# Single replacements in an antibody Fv modelled against Prp31

The target was the Nop domain of U4/U6 small nuclear ribonucleoprotein Prp31 from Xenopus laevis.

Target sequence: IAPNLSIIVGASTAAKIMGIAGGLTNLSKMPACNVMLLGAQRKTLTGFSSTSVLPHTGYIYHSEIVQSLPSDLHRKAARLVSAKCTLASRVDSFHENPEGKIGYDLKEEIERKFDKWQE

Starting heavy (HC) and light (LC) variable domains, each numbered sequentially: VH: QVQLQQSGPRLVRPSQTLSLTCAISGDSVSSYSISVSWIRQSPSRGLEWLGRTFAISSRLNDYAVSVKSRITVNPDTSRNQFTLQLNSVTPEDTALYYCARAESDDFEDSKIYWGQGTLVTVSS VL: QSALTQPASVSGSPGQSITISCTGTSSDLIGSGGVTWYQQHPDKAPKVLLYYVDDRASGVSSRFSGSKSGNTASLTISGLQAEDQADYHCSSYDSDNQLVFGGGTKLTVL

Here is the predicted structure of the unmutated complex.
Amino acid sequence: IAPNLSIIVGASTAAKIMGIAGGLTNLSKMPACNVMLLGAQRKTLTGFSSTSVLPHTGYIYHSEIVQSLPSDLHRKAARLVSAKCTLASRVDSFHENPEGKIGYDLKEEIERKFDKWQE
Amino acid sequence: QVQLQQSGPRLVRPSQTLSLTCAISGDSVSSYSISVSWIRQSPSRGLEWLGRTFAISSRLNDYAVSVKSRITVNPDTSRNQFTLQLNSVTPEDTALYYCARAESDDFEDSKIYWGQGTLVTVSS
Amino acid sequence: QSALTQPASVSGSPGQSITISCTGTSSDLIGSGGVTWYQQHPDKAPKVLLYYVDDRASGVSSRFSGSKSGNTASLTISGLQAEDQADYHCSSYDSDNQLVFGGGTKLTVL
């Protein structure tokens, strides 16, 4: 259970990234760039290049919060959301803030940036 | 715009505690997802990340393995300041110390702001 | 010593292209998207050039580009100019979310 993470990306996406990471504790230790790629189609480093058409299309990229933006902003949004997810998962892993206030605060920060990007 | 101003002593004796302060001014960011890292640079070791703290919770602090037993980084959000304390210093801790502010726990784009650097010499 | 290895120095003439490598001791260290490149002029703090391997920071010339293959990330500077003479650093996060820097590369413009 990860209330702050779930507030940001929704329960479905939170469950998916925790599942592929091997649990909340493992997810909370990952850098944001690795969290962003969870669920992306990728072979070993020898199978795909960093210039693949879909290098940033993991579970977070496909989440509602990212997909709510115009497509030209999806990669930028996935990076931002992943950074906030890393923070939220660390808060959740310490069992802090079970009411989700930090998750709501982080989500509001994301939404303010989305608004600025579209001005 | 955001500016980081560092302060602290330039000379510290071996076995004492090195204490540096990083004051953040300018752009009033209401975000508490801000992190501050301390990074040092020396000719022999290059750039070396020491640790980071997060405005939202000091429980999230993490530190480089090489200094973990001797280091504390603390926010002082009431004064918009972040401090580094490194205990039991030796001459190997002589370096140019930087603080760097990022909006998350990684270094992104133009949102990384660096202090001016403080050269600290550890010598008797 | 450093888990990220860079050549100590590289040089080139104005107008040429040069490449600086950053090689990790394991593929986990370089990661699929975590490599950051910095430029540092004398007596200045480092400045981010590229993040996530090949995304240019705001205001950075398109002459700077990045790539990755296996355990090695590369910074390429095309159309070399005198102002490019500086130290260049790479960084990445290891599996414990520790920020690791390469040893640095001194670029000399002849």
């Amino acid at each position: 259970i990860a209330p702050n993470l779930s507030i940001i990306v929704g329960a479905s996406t939170a469950a998916k990234i925790m599942g592929i990471a091997g649990g909340l504790t493992n997810l909370s230790k990952m850098p944001a760039c690795n969290v962003m790629l969870l669920g992306a189609q990728r072979k070993t480093l020898t199978g795909f290049s960093s210039t693949s058409v879909l290098p940033h299309t993991g579970y977070i990229y496909h989440s509602e919060i990212v997909q709510s933006l115009p497509s030209d902003l999806h990669r930028k949004a996935a990076r931002l959301v992943s950074a906030k997810c890393t923070l939220a998962s660390r808060v959740d892993s310490f069992h802090e803030n079970p009411e989700g206030k930090i998750g709501y605060d982080l989500k509001e920060e994301i939404e303010r940036k989305f608004d600025k990007w579209q001005e | 715009q955001v500016q980081l101003q560092q302060s602290g002593p330039r000379l510290v004796r071996p076995s004492q505690t090195l204490s540096l302060t990083c004051a953040i001014s300018g752009d009033s960011v209401s975000s508490y997802s801000i992190s501050v890292s301390w990074i040092r640079q020396s000719p022999s070791r290059g750039l070396e990340w020491l640790g980071r703290t997060f405005a939202i919770s000091s429980r999230l602090n993490d530190y480089a393995v090489s200094v973990k037993s001797r280091i504390t980084v603390n926010p002082d959000t009431s004064r918009n300041q972040f401090t580094l304390q490194l205990n039991s210093v030796t001459p190997e801790d002589t370096a140019l110390y930087y603080c760097a502010r990022a909006e998350s726990d990684d270094f992104e784009d133009s949102k990384i702001y660096w202090g001016q650097g403080t050269l600290v010499t550890v010598s008797s | 010593q450093s888990a990220l290895t860079q050549p100590a120095s590289v040089s080139g003439s104005p107008g040429q292209s040069i490449t600086i490598s950053c090689t990790g001791t394991s593929s986990d260290l370089i990661g699929s998207g975590g490599v950051t490149w910095y430029q540092q002029h004398p007596d200045k703090a480092p400045k981010v050039l590229l993040y996530y391997v090949d995304d240019r920071a705001s205001g950075v010339s398109s002459r700077f580009s990045g790539s990755k293959s296996g355990n090695t990330a590369s910074l390429t500077i095309s159309g070399l100019q005198a102002e490019d003479q500086a130290d260049y650093h790479c960084s990445s996060y290891d599996s414990d979310n520790q920020l690791v820097f390469g040893g640095g590369t001194k670029l000399t413009v002849l």

All structures and binding changes described here were computed predictions rather than measurements.

## LC S32N

LC S32, in CDR-L1, only grazed target L37. When introduced into this binder, S32N improved predicted binding and was carried forward into the parent sequence. The asparagine packed against target C33, probably because it reached slightly farther while remaining polar.

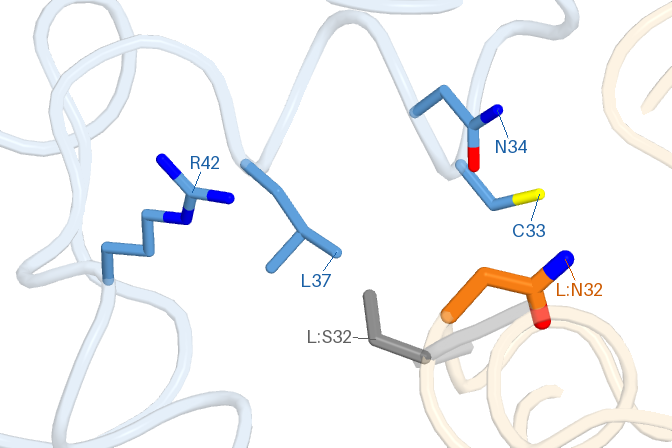
LC S32N, with the old side chain gray, the new one orange, and target C33, N34, L37 and R42 blue. Throughout, dashed lines are the polar contacts of just the one model drawn; the text goes by what most predictions agree on, which may be fewer bonds.

## HC R59Y

HC R59, in CDR-H2, lay against target F94 and formed a salt bridge with E96. Following R59Y, the binder was predicted to bind about as strongly as before, and arginine was kept. Tyrosine contacted target V91, F94 and E96, suggesting that the salt bridge was dispensable.

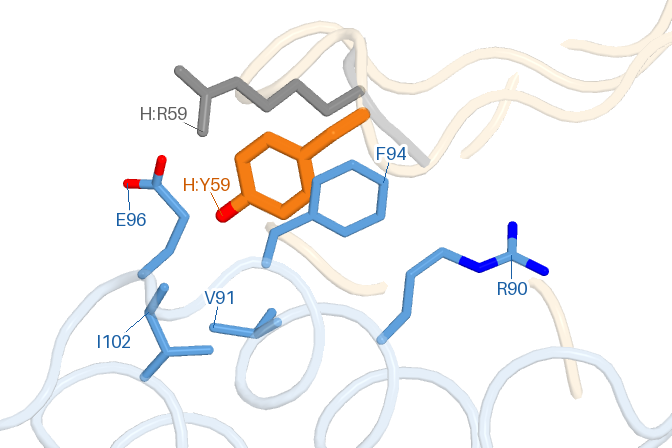
HC R59Y with target R90, V91, F94, E96 and I102.

## LC N32F

LC N32 rested against target C33. The N32F replacement seemed to hurt predicted binding and was discarded. The binder shifted, the phenylalanine backbone hydrogen-bonded to target N34, and HC S31 lost its hydrogen bond to target E109. The ring may have been too bulky for the original arrangement.

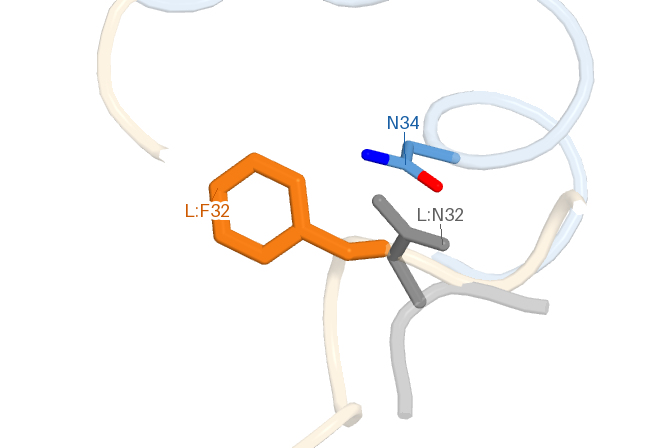
LC N32F near target N34, with the parent overlaid on the new pose.

## LC N32I

The same asparagine, beside target C33, was replaced by isoleucine. In the parent sequence, N32I appeared unfavorable to modelled binding and was dropped. Isoleucine found no stable contact, the binder moved, and salt bridges to target R90 and E96 disappeared. Both hydrophobic mutants thus pointed to a polar preference here.

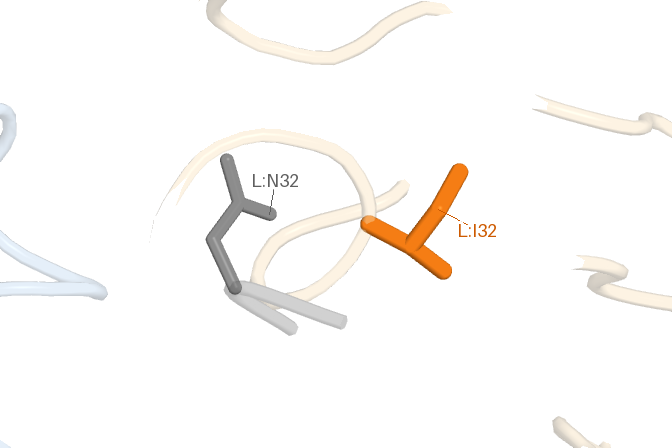
LC N32I, with the parent overlaid on the new pose and no target residue close enough to draw.

## HC R59Q

HC R59 engaged target F94 and E96. Introducing R59Q had little effect on predicted binding, so the parent sequence stood. Glutamine only brushed these residues, implying that neither charge nor close packing was essential at this position.

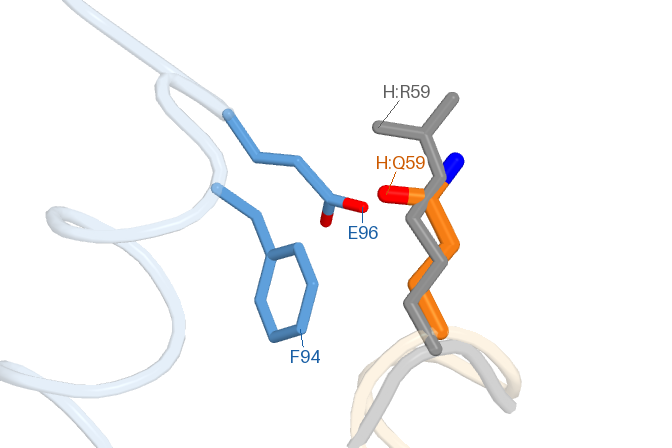
HC R59Q with target F94 and E96.

## HC S57R

HC S57, in CDR-H2, made marginal contact with target E96. Following S57R, expected binding was about as strong as before, and serine was retained. Arginine formed a salt bridge with target E96 and met I102, but HC I56 lost its own contact with that isoleucine, perhaps cancelling the gain.

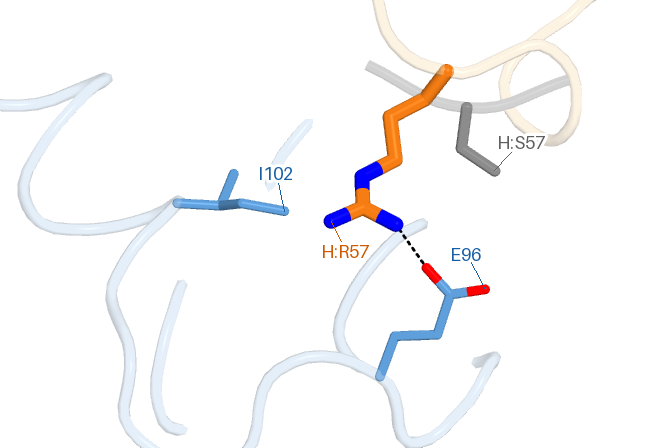
HC S57R with target E96 and I102.

## HC R59F

Phenylalanine replaced HC R59, the neighbor of target F94 and E96. The change seemed to do little to predicted binding and was not kept. Like tyrosine, the ring lay against target V91, F94 and E96, again suggesting a tolerant position.

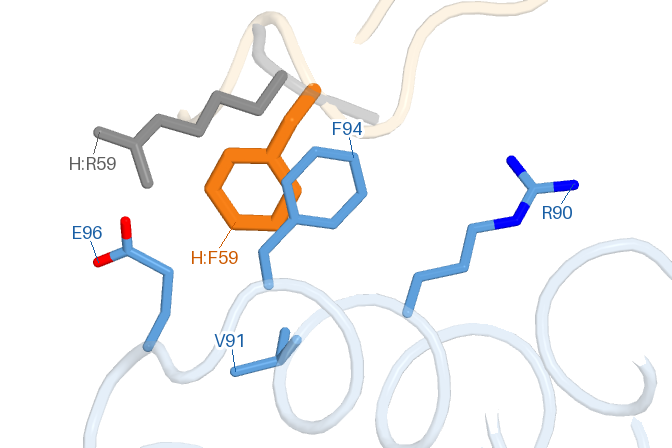
HC R59F with target R90, V91, F94 and E96.

## HC S104D

HC S104, in CDR-H3, scarcely reached target A83. Placed in the parent sequence, S104D appeared inconsequential for modelled binding and was set aside. Aspartate formed salt bridges with target K84 and K113, while HC S33 lost a hydrogen bond to target E109. That loss, or the cost of desolvating the charges, may have offset the new pairs.

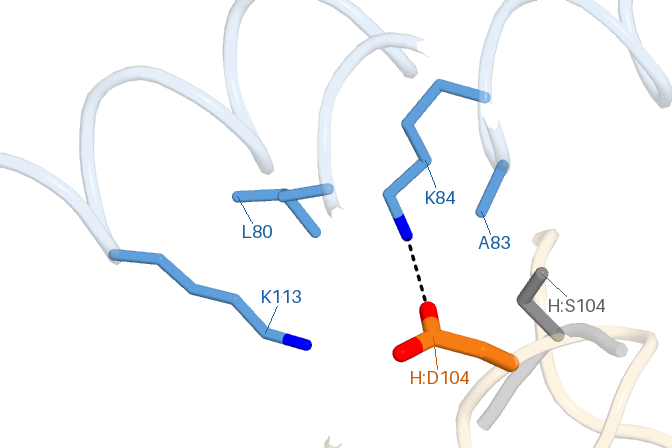
HC S104D with target L80, A83, K84 and K113.

## LC Y52Q

LC Y52, in CDR-L2, packed against target C33 and R79. When introduced, Y52Q impaired predicted binding, so tyrosine stayed. Glutamine contacted target C33 and H56, hydrogen-bonding to H56 and the C33 backbone, but no longer lay against R79. These bonds apparently could not replace the broad aromatic surface, although contacts elsewhere were also lost, including the HC D62 salt bridge to target R90.

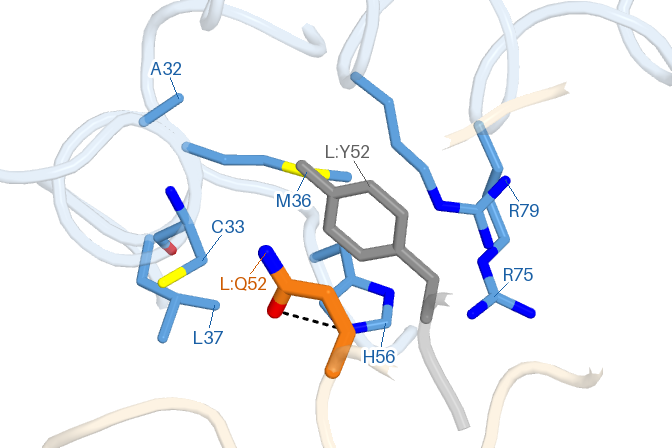
LC Y52Q with target residues including C33, M36, H56 and R79.

## LC D94T

LC D94, in CDR-L3, lightly touched target P31. Following D94T, the binder was predicted to bind more strongly, and this mutant became the parent sequence. Threonine touched target P31 just as lightly, so the contacts did not explain the gain.

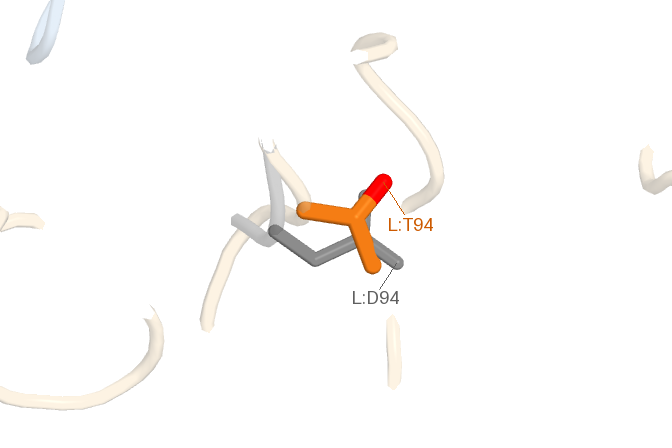
LC D94T, with no target residue close enough to draw.

## HC E108Q

HC E108, in CDR-H3, had no consistent target contact. The E108Q replacement seemed to leave predicted binding unchanged and was not adopted. Glutamine met target C33, but LC Y93 lost contact with that cysteine, possibly making an even exchange.

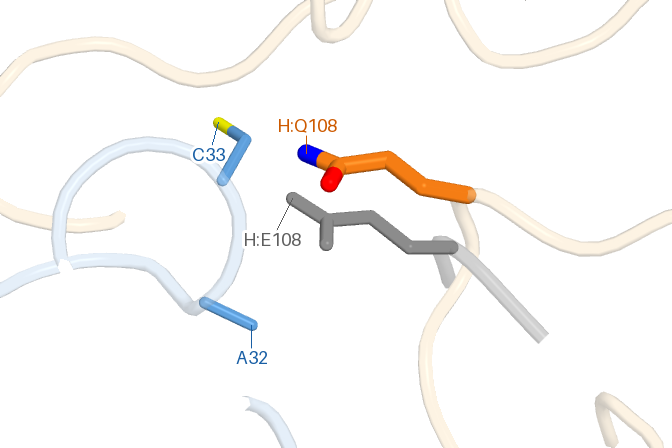
HC E108Q with target A32 and C33.

## HC F54Y

HC F54, in CDR-H2, sat against target L87. In the parent sequence, F54Y appeared neutral for computed binding, and phenylalanine was kept. Tyrosine preserved the contact, suggesting that the shared ring did the packing and the hydroxyl added little.

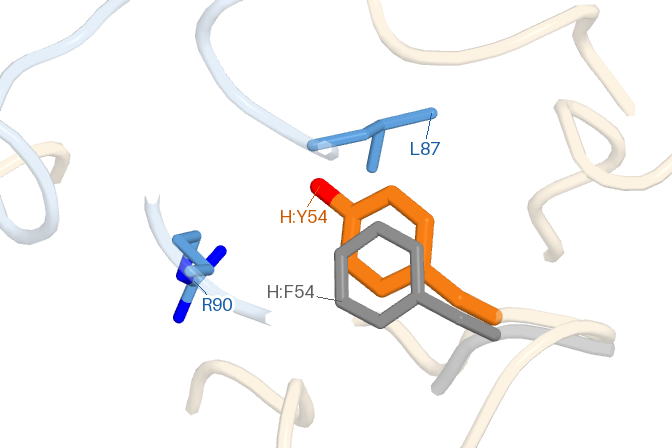
HC F54Y with target L87 and R90.

## HC E108Y

HC E108 still lacked a stable partner on the target. Introducing E108Y had no clear effect on predicted binding, and the parent sequence stood. Tyrosine reached target A83, a gain perhaps balanced by losses elsewhere, such as the contact between LC Y93 and target C33.

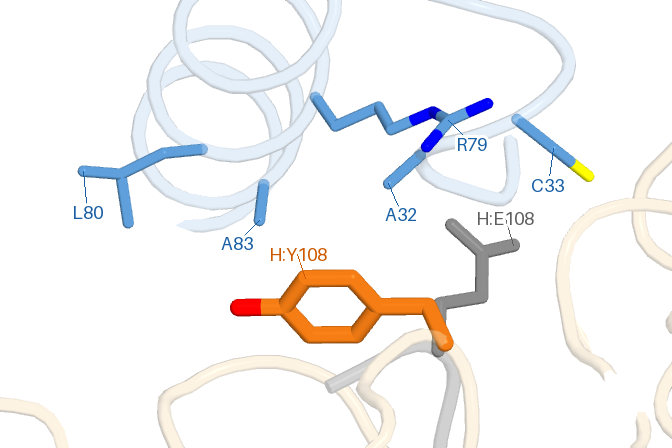
HC E108Y with target A32, C33, R79, L80 and A83.

## HC E108N

The same unengaged glutamate was replaced by asparagine. Following E108N, modelled binding was stronger, and the replacement joined the parent sequence. Asparagine only skimmed target C33. Charge removal alone could not explain the gain, since glutamine and tyrosine were also uncharged. The shorter side chain may have shed the charge without displacing LC Y93 from target C33.

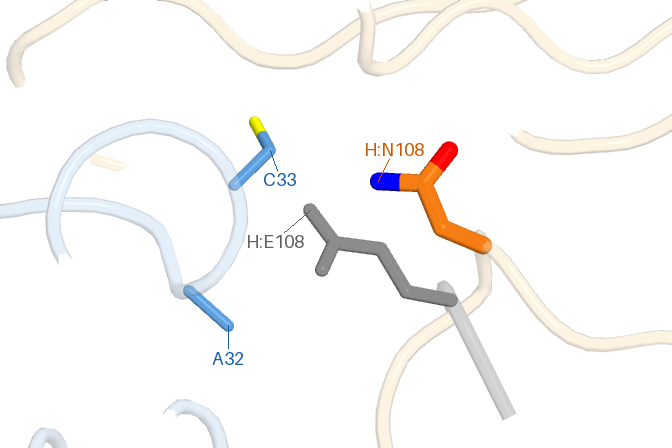
HC E108N with target A32 and C33.

## HC Y32V

HC Y32, in CDR-H1, lay across target I102, D105 and L106. The Y32V change seemed to make little difference to predicted binding and was not retained. Valine still touched target D105 and L106, and its backbone hydrogen-bonded to target E109, suggesting that the ring was not required.

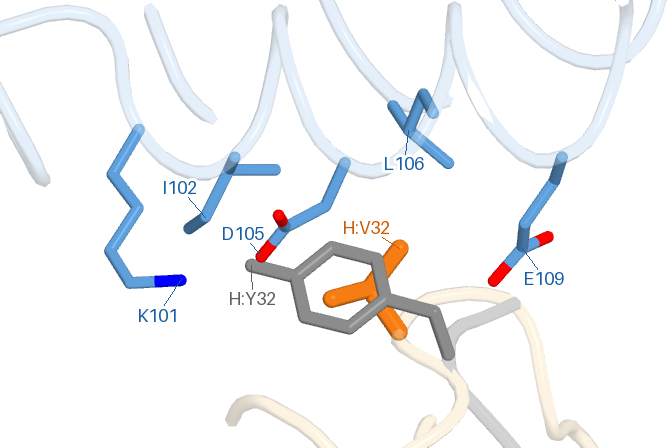
HC Y32V with target K101, I102, D105, L106 and E109.

## LC S95Y

LC S95, in CDR-L3, loosely bordered target K29, M30, P31 and N34. Placed in the parent sequence, S95Y appeared inconsequential for predicted binding and was left out. Tyrosine settled against target M30, but extra packing there apparently added little.

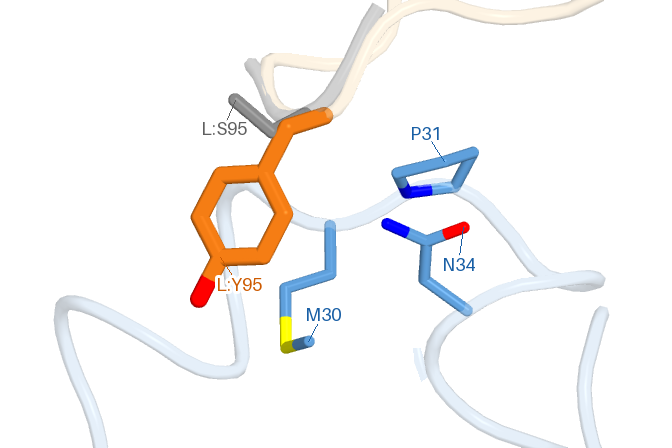
LC S95Y with target M30, P31 and N34.

## HC Y32K

Lysine replaced HC Y32, which contacted target I102, D105 and L106. When introduced, Y32K left expected binding about the same, and tyrosine remained. Lysine packed against target D105 without a salt bridge, and its backbone hydrogen-bonded to target E109. As with valine, this bond may have compensated for reduced packing.

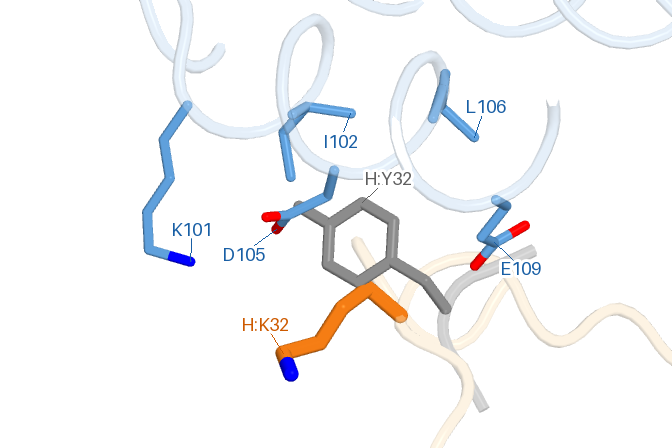
HC Y32K with target K101, I102, D105, L106 and E109.

## LC S32N, LC D94T and HC E108N combined

The best design carried these three replacements. Its predicted binding was far better than that of the starting sequence, and its interface was modelled with confidence.

Final sequence: VH: QVQLQQSGPRLVRPSQTLSLTCAISGDSVSSYSISVSWIRQSPSRGLEWLGRTFAISSRLNDYAVSVKSRITVNPDTSRNQFTLQLNSVTPEDTALYYCARAESDDFNDSKIYWGQGTLVTVSS VL: QSALTQPASVSGSPGQSITISCTGTSSDLIGNGGVTWYQQHPDKAPKVLLYYVDDRASGVSSRFSGSKSGNTASLTISGLQAEDQADYHCSSYTSDNQLVFGGGTKLTVL

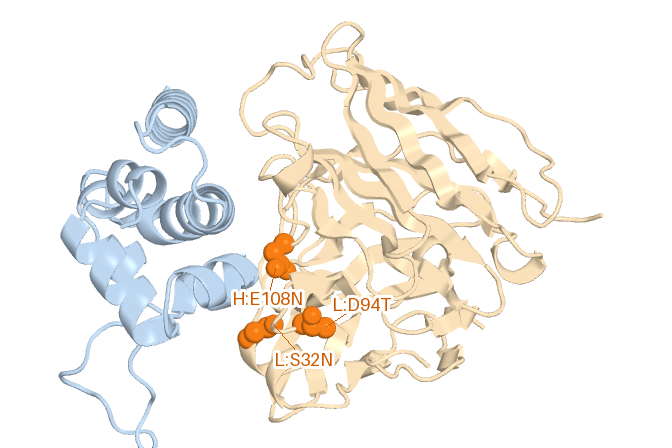
The final complex, with the target pale blue, the binder pale orange, and side chains differing from the start as orange spheres.

Overall, the predictions favored hydrophobic packing flanked by complementary charges. HC F54, I56 and L60 supplied nonpolar side chains to the helical target surface of L87, V91, F94 and I102, while the small, polar HC S33 hydrogen-bonded to target K84 and E109. Acidic residues met basic ones: HC D62 paired with target R90, HC D105 with target K84, and LC D55 with target R75 and R79. LC Y93 and N97 covered target P31. Most of these positions were not varied, so their roles were inferred from contacts alone.

Among the varied positions, the predictions favored an aromatic ring at LC 52, against target C33, M36 and R79, and compact, uncharged polar residues nearby: asparagine at LC 32 and HC 108, and threonine at LC 94. They disfavored large hydrophobic side chains at LC 32 and exchanging the LC 52 ring for glutamine. HC 32 and HC 59 tolerated varied chemistry, and new salt bridges from HC 57 or HC 104 brought no predicted benefit.